Q: How can a small protein grip a surface where greasy side chains sit among charges and exposed backbone? The target is the CheW-like domain of the chemotaxis protein CheA from Rhizobium meliloti.

Target: VLDGMVVTVANQTLVVPLTAIVETLQPEASAIHSFGSSQRLISIRDSFCPLVDVGRILNFRGAQANPVEGVALLVESEGGGQRALMVDAIQGQRQVVIKSLEANYTHVPGIAAATILGDGRVALILDVDAIVAASRG

Starting 68-residue minibinder: GRKEAVKEVKKILKENPNKSVKELIEMVKKVFKKYGVSESFLEKNLKPGLPPPYKILILKIFVIEYEQ

A: It has to cover nonpolar surface without stranding polar groups away from water. Every structure and binding outcome here comes from prediction, not measurement. Each mutant is compared with the template, the best design so far, and substitutions are always in the binder.

Q: What do Pro51→Glu, Ile58→Val and Ile64→Gln do together?

A: Pro51, in a loop, touches target Asn59 and Phe60; in helix 4, Ile58 meets target Val122 and Ile64 meets target Tyr105. The mutant is predicted to be strongly deleterious. No reliable bound structure emerges, so the cause stays open.

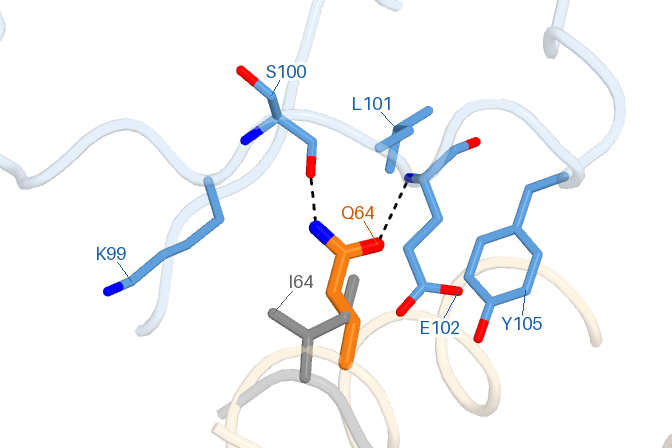
Ile64→Gln, old side chain gray and new orange, with target residues including Lys99, Leu101 and Tyr105 in blue. Here and below, any dashes link polar atoms that lie close in one sampled model; the discussion ignores those that don't recur across predictions.

Q: And Tyr66→Trp?

A: Tyr66, late in helix 4, rests on target Ile116. This substitution underperforms in silico. Tryptophan finds no lasting contact and binder Ile58 leaves target Val122, suggesting that the larger ring fits poorly.

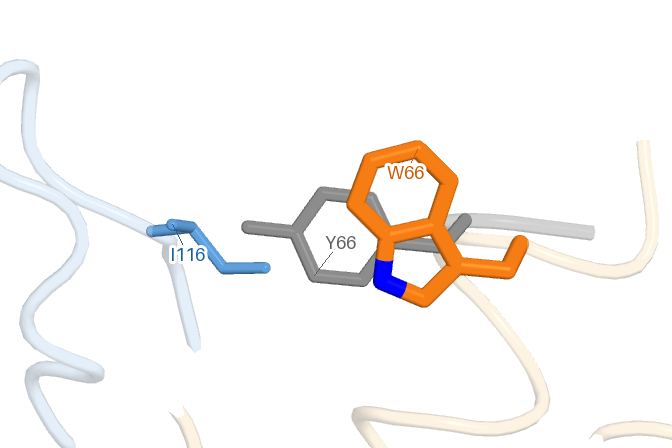
Tyr66→Trp beside target Ile116.

Q: What about Asn45→Glu?

A: From helix 3, Asn45 hydrogen-bonds to the backbone of target Gly120 and Val122 and lies against Arg121 and Val122. The change is computed to be unfavorable. Glutamate keeps the Val122 bond but loses the Gly120 one, probably because its carboxylate cannot donate a hydrogen bond as an amide can.

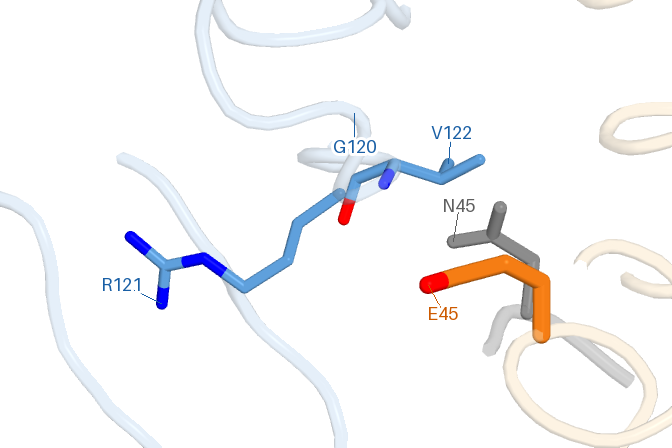
Asn45→Glu with target Gly120, Arg121 and Val122.

Q: How does Leu57→Trp fare?

A: Leu57, in helix 4, touches target Leu101 and Val108. The mutant underperforms badly in silico. Tryptophan keeps both partners and adds target Ile111, but binder Tyr54 loses its hydrogen bond to target Pro109, and binder Tyr66 leaves Ile116. The bulk may displace the helix.

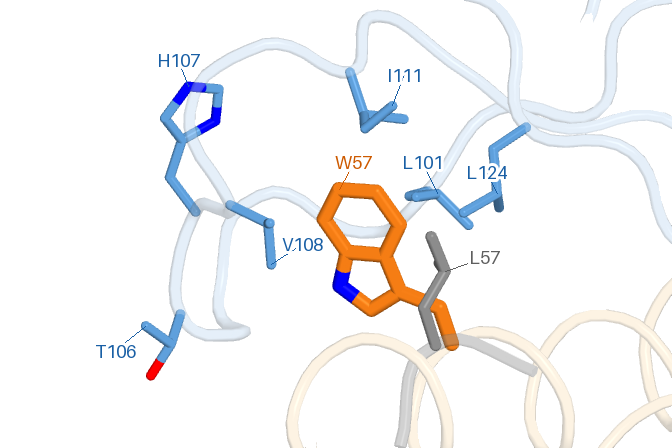
Leu57→Trp among target Leu101, Val108 and Ile111.

Q: And Val6→Ala?

A: Val6, in helix 1, has no lasting target contact. Alanine is predicted to be slightly beneficial and enters the template. It makes no contact either, so the interface does not explain the gain.

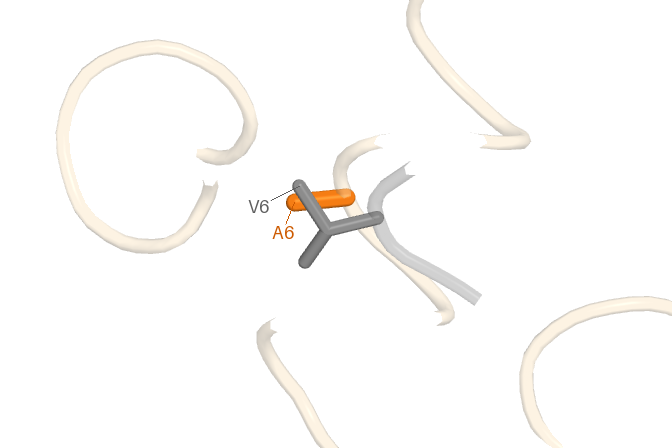
Val6→Ala, with no target residue close enough to draw.

Q: What about Pro51→His with Ile61→Trp?

A: Pro51 lies on target Asn59 and Phe60, and Ile61, in helix 4, on target Ala114 and Ile116. The pair is computed to be highly unfavorable, with no dependable binding arrangement. Either larger side chain might crowd the site.

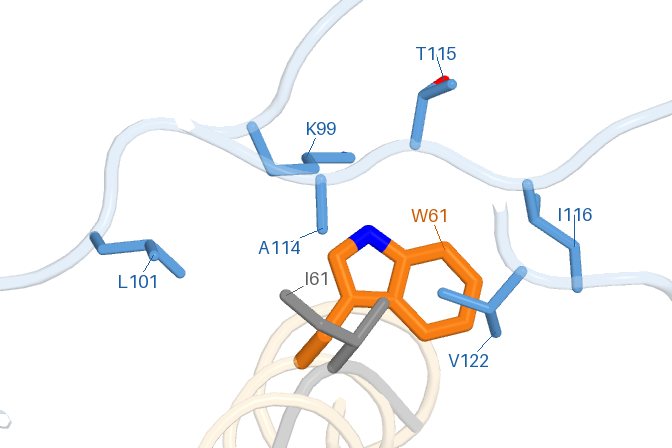
Ile61→Trp near target Ala114, Thr115 and Ile116.

Q: And Pro51→Ser alone?

A: This replaces the ring that meets target Asn59 and Phe60, and is predicted to be strongly deleterious. Serine holds neither contact. Proline likely supplies both a nonpolar surface and a constrained loop shape.

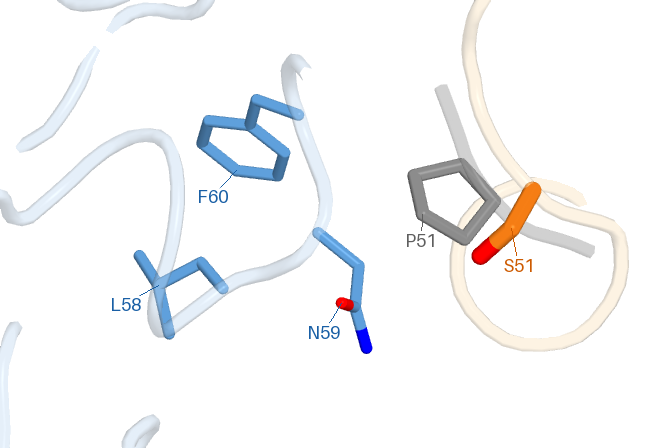
Pro51→Ser with target Leu58, Asn59 and Phe60.

Q: What does Tyr66→Phe do?

A: It removes the hydroxyl from the ring on target Ile116. The change is predicted to be neutral, and the template stays. Phenylalanine still touches Ile116, so the hydroxyl seems dispensable.

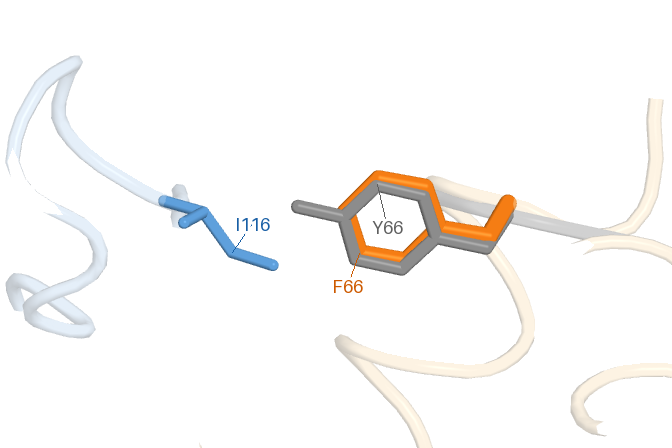
Tyr66→Phe beside target Ile116.

Q: How about Tyr54→Phe with Lys60→Ile, both in helix 4?

A: Tyr54 touches target Leu58, Phe60, Val108 and Ile111 and bonds to the Pro109 backbone; Lys60 leans on target Tyr105. This mutant underperforms in silico. The packing persists and extends to target Leu124, but the hydrogen bond goes. Losing either the hydroxyl or the charge could be responsible.

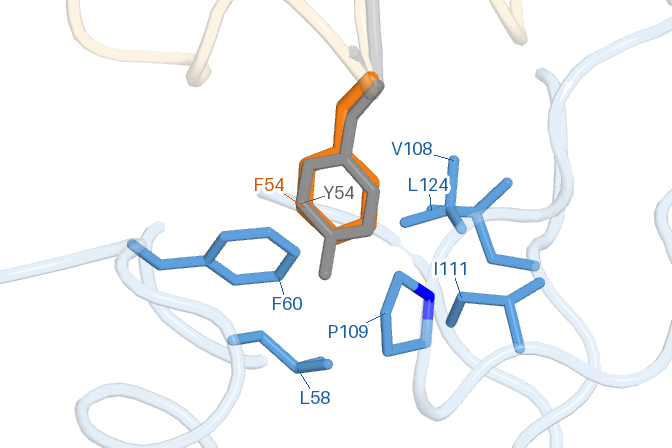
Tyr54→Phe among target Phe60, Val108, Pro109 and Ile111.

Q: And Lys60→Glu, Glu65→Asp and Tyr66→Phe?

A: Lys60 touches target Tyr105; Glu65, also in helix 4, forms a salt bridge with target Lys99 and shares Ile116 with binder Tyr66. The combination is computed to be unfavorable. Glu60 hydrogen-bonds to target Thr106, Phe66 only grazes Ile116, and Asp65 loses the salt bridge. Aspartate may be too short, though its effect is not isolated.

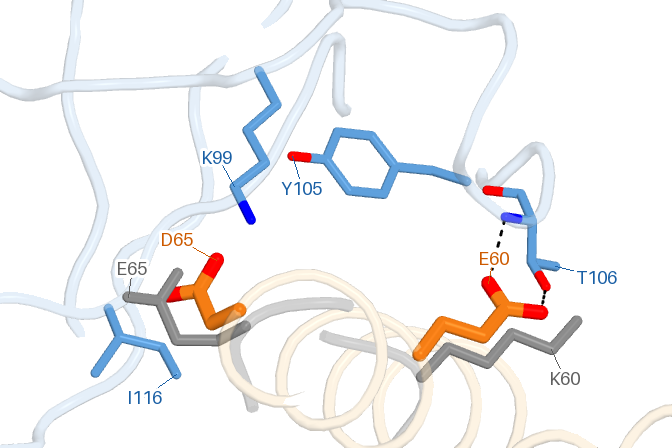
Lys60→Glu and Glu65→Asp with target Lys99, Tyr105, Thr106 and Ile116.

Q: What about Phe41→Gln?

A: Phe41, in helix 3, covers target Ile116 and Val122. Glutamine is predicted to be deleterious. It touches target Gly120 instead, presumably because a polar amide is a poor partner for those nonpolar side chains.

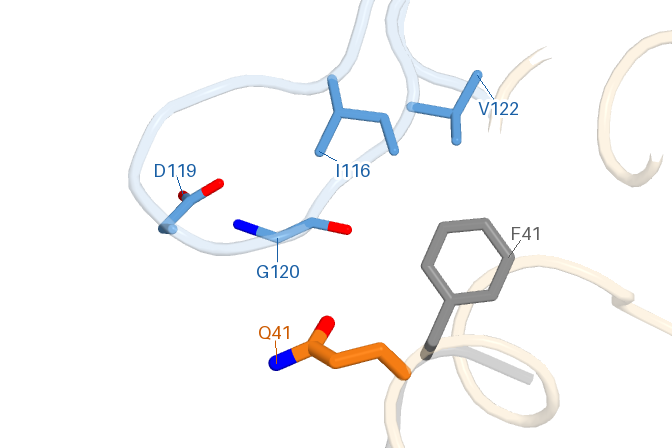
Phe41→Gln near target Ile116, Gly120 and Val122.

Q: What happens with Lys22→Glu, Ile61→Val and Tyr66→Phe?

A: Lys22, in helix 2, has no lasting target contact; Ile61 meets target Ala114 and Ile116, and Tyr66 also meets Ile116. The mutant narrowly outperforms in silico and becomes the template. Val61 touches target Ile116 and Val122, Phe66 keeps Ile116, and Glu22 stays off the interface. A smaller residue 61 may fit more easily, but the credit cannot be divided.

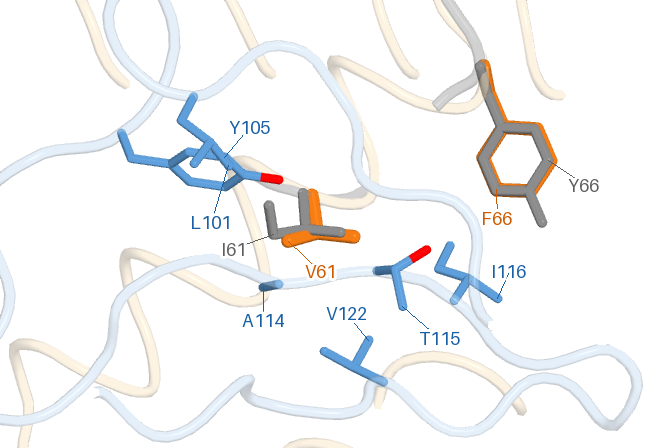
Ile61→Val and Tyr66→Phe with target Ala114, Ile116 and Val122.

Q: And Asn45→Tyr?

A: Asn45 still bonds to the backbone of target Gly120 and Val122. Tyrosine is computed to be very unfavorable, and the binder cannot be placed with confidence. The ring probably cannot reproduce the compact amide's bonds.

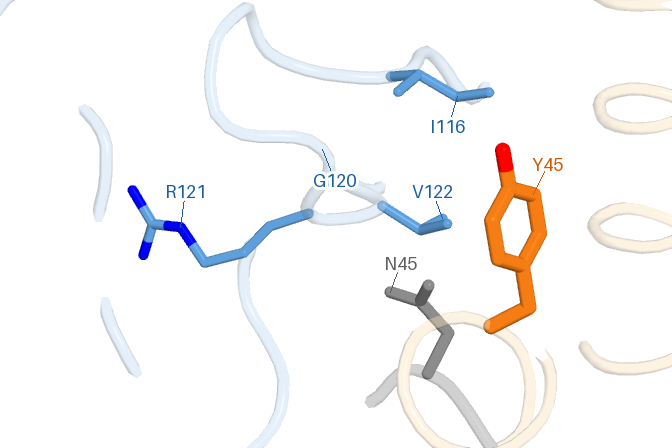
Asn45→Tyr near target Gly120, Arg121 and Val122.

Q: How about Lys44→Arg with Pro51→Phe?

A: Lys44, in helix 3, bonds to the backbone of target Asp119 and touches Gly120 and Arg121; Pro51 meets target Asn59 and Phe60. In silico, the pair underperforms by a wide margin. Arginine loses the bond, Phe51 merely brushes Asn59, and binder Leu50 leaves target Gln12 and Phe60. Judging by the serine mutant, losing proline could suffice.

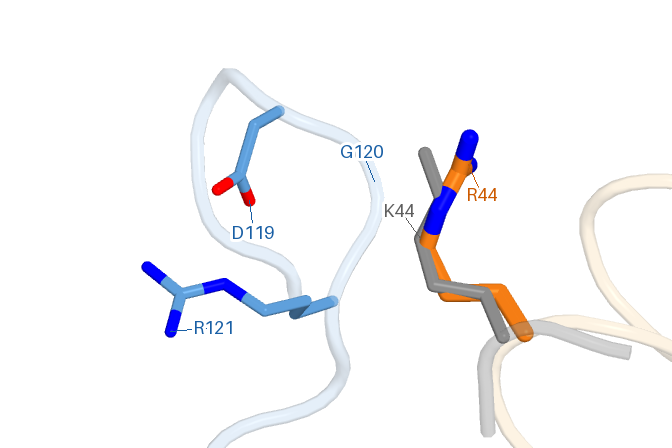
Lys44→Arg with target Asp119, Gly120 and Arg121.

Q: And Leu57→His with Lys60→Ile?

A: In this template, Leu57 touches target Tyr105, Val108 and Ala114, while Lys60 bonds to target Thr106. The mutant is predicted to be severely deleterious. His57 meets target Leu101 and Val108, and Ile60 trades the bond for packing on Leu101 and Tyr105. A polar ring may suit this greasy patch poorly, though either substitution could contribute.

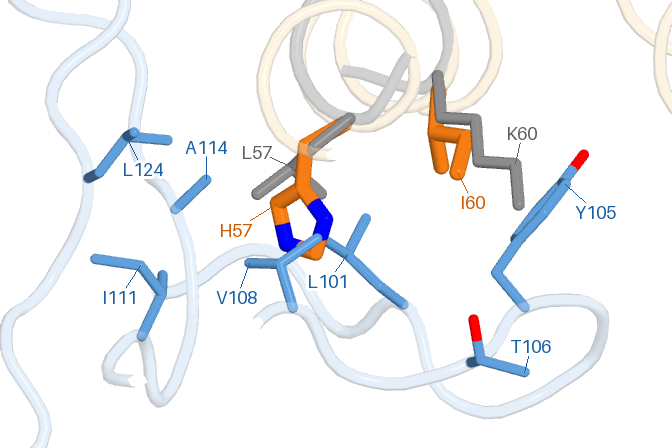
Leu57→His and Lys60→Ile near target Leu101, Tyr105, Thr106 and Val108.

Q: What about Tyr54→Val with Ile64→Asp?

A: Tyr54 spans target Leu58, Phe60, Val108 and Ile111 and bonds to Pro109; Ile64 now touches target Lys99. The pair is computed to be slightly favorable and is carried forward. Val54 only skims target Phe60, Val108 and Leu124, while Asp64 meets target Leu101. These contacts do not explain the gain.

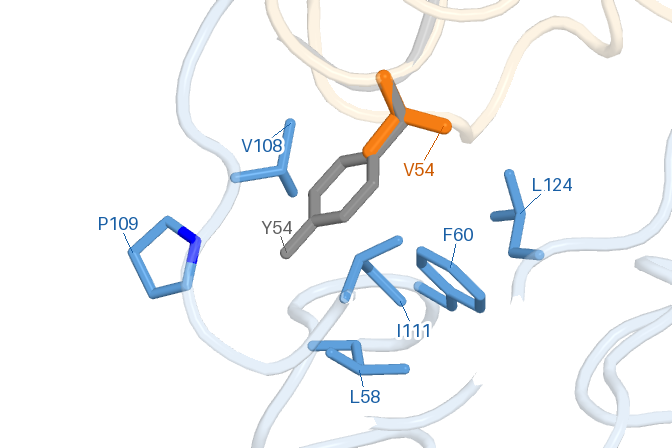
Tyr54→Val among target Phe60, Val108 and Leu124.

Q: And Pro51→Ser, Lys60→Ile and Val61→Ala?

A: Pro51 sits on target Asn59 and Phe60, Lys60 on target Tyr105, and Val61 on target Ala114 and Val122. This mutant greatly underperforms in silico. Ser51 loses its partners, Ile60 touches target Leu101 and Tyr105, and Ala61 keeps only Val122. The missing proline is again a likely cause.

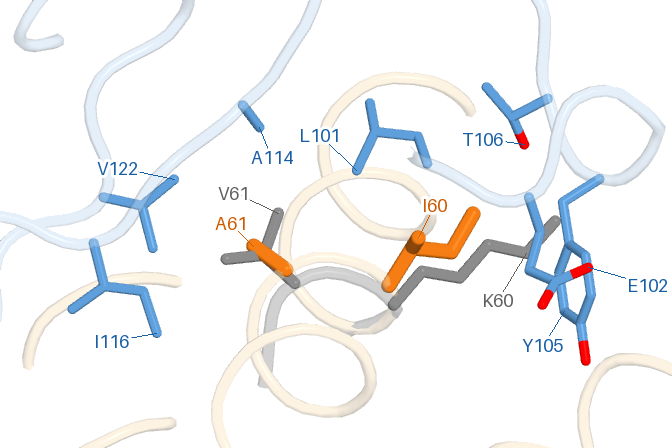
Val61→Ala and Lys60→Ile with target Leu101, Tyr105, Ala114 and Val122.

Q: What does Val61→Thr do?

A: Val61 touches target Ala114 and Val122. Threonine is predicted to be slightly beneficial and joins the template. It lies along target Ala114, Thr115 and Ile116, while binder Asp64 gains packing and a hydrogen bond with target Tyr105. Threonine shows no hydrogen bond to the target itself, so the gain may reflect a small shift of the helix.

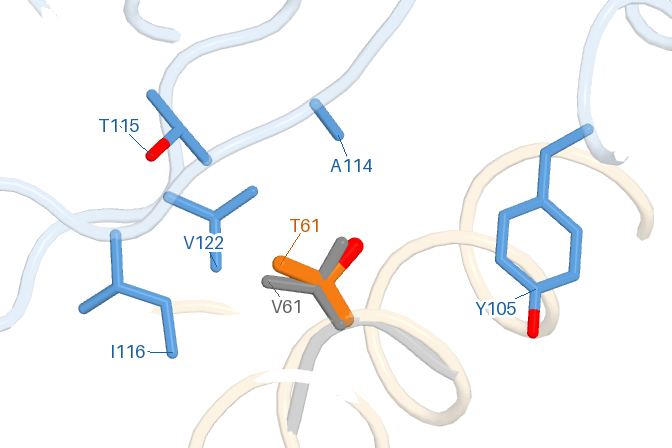
Val61→Thr beside target Ala114, Thr115 and Ile116.

Q: Which design ranks highest overall?

A: The one carrying Val6→Ala, Lys22→Glu, Tyr54→Val, Ile61→Thr, Ile64→Asp and Tyr66→Phe. It far outperforms the start in silico, and its interface is predicted with confidence.

Its sequence: GRKEAAKEVKKILKENPNKSVEELIEMVKKVFKKYGVSESFLEKNLKPGLPPPVKILILKTFVDEFEQ

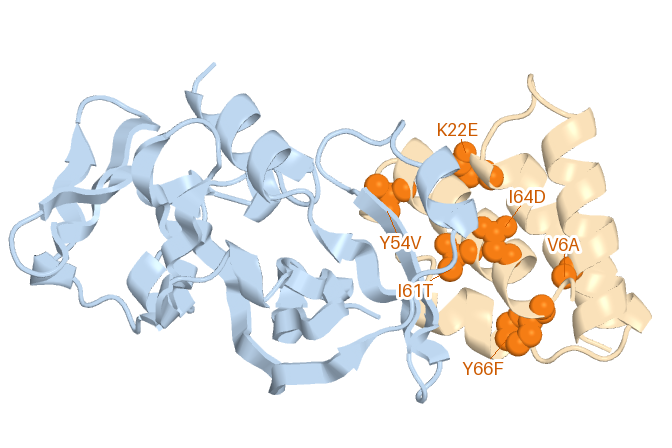
The whole final complex, target pale blue and binder pale orange, with side chains that differ from the start as orange spheres.

Q: So what does this target want from a binder?

A: The predictions favor nonpolar contacts in several places: Phe41 and Ile58 around target Val122, Leu57 on target Val108 and Ala114, and Leu50 and Pro51 on target Phe60. At binder position 61 they prefer a modest branched side chain, with threonine slightly ahead of valine.

Among polar contacts, they favor the small amide of Asn45 against the backbone of target Gly120 and Val122. The best model also bonds Lys44 and Lys47 to target backbone, and pairs Asp64 with target Tyr105 and Glu65 with target Lys99, though no single substitution tests these. Binder position 54 need not be aromatic, at least alongside Asp64.

The predictions argue against replacing Pro51, and against tryptophan at 57 or 66, glutamine at 41, and glutamate or tyrosine at 45. Keeping Lys60 looks prudent too: every mutant replacing it underperforms in silico, although each also carries other substitutions.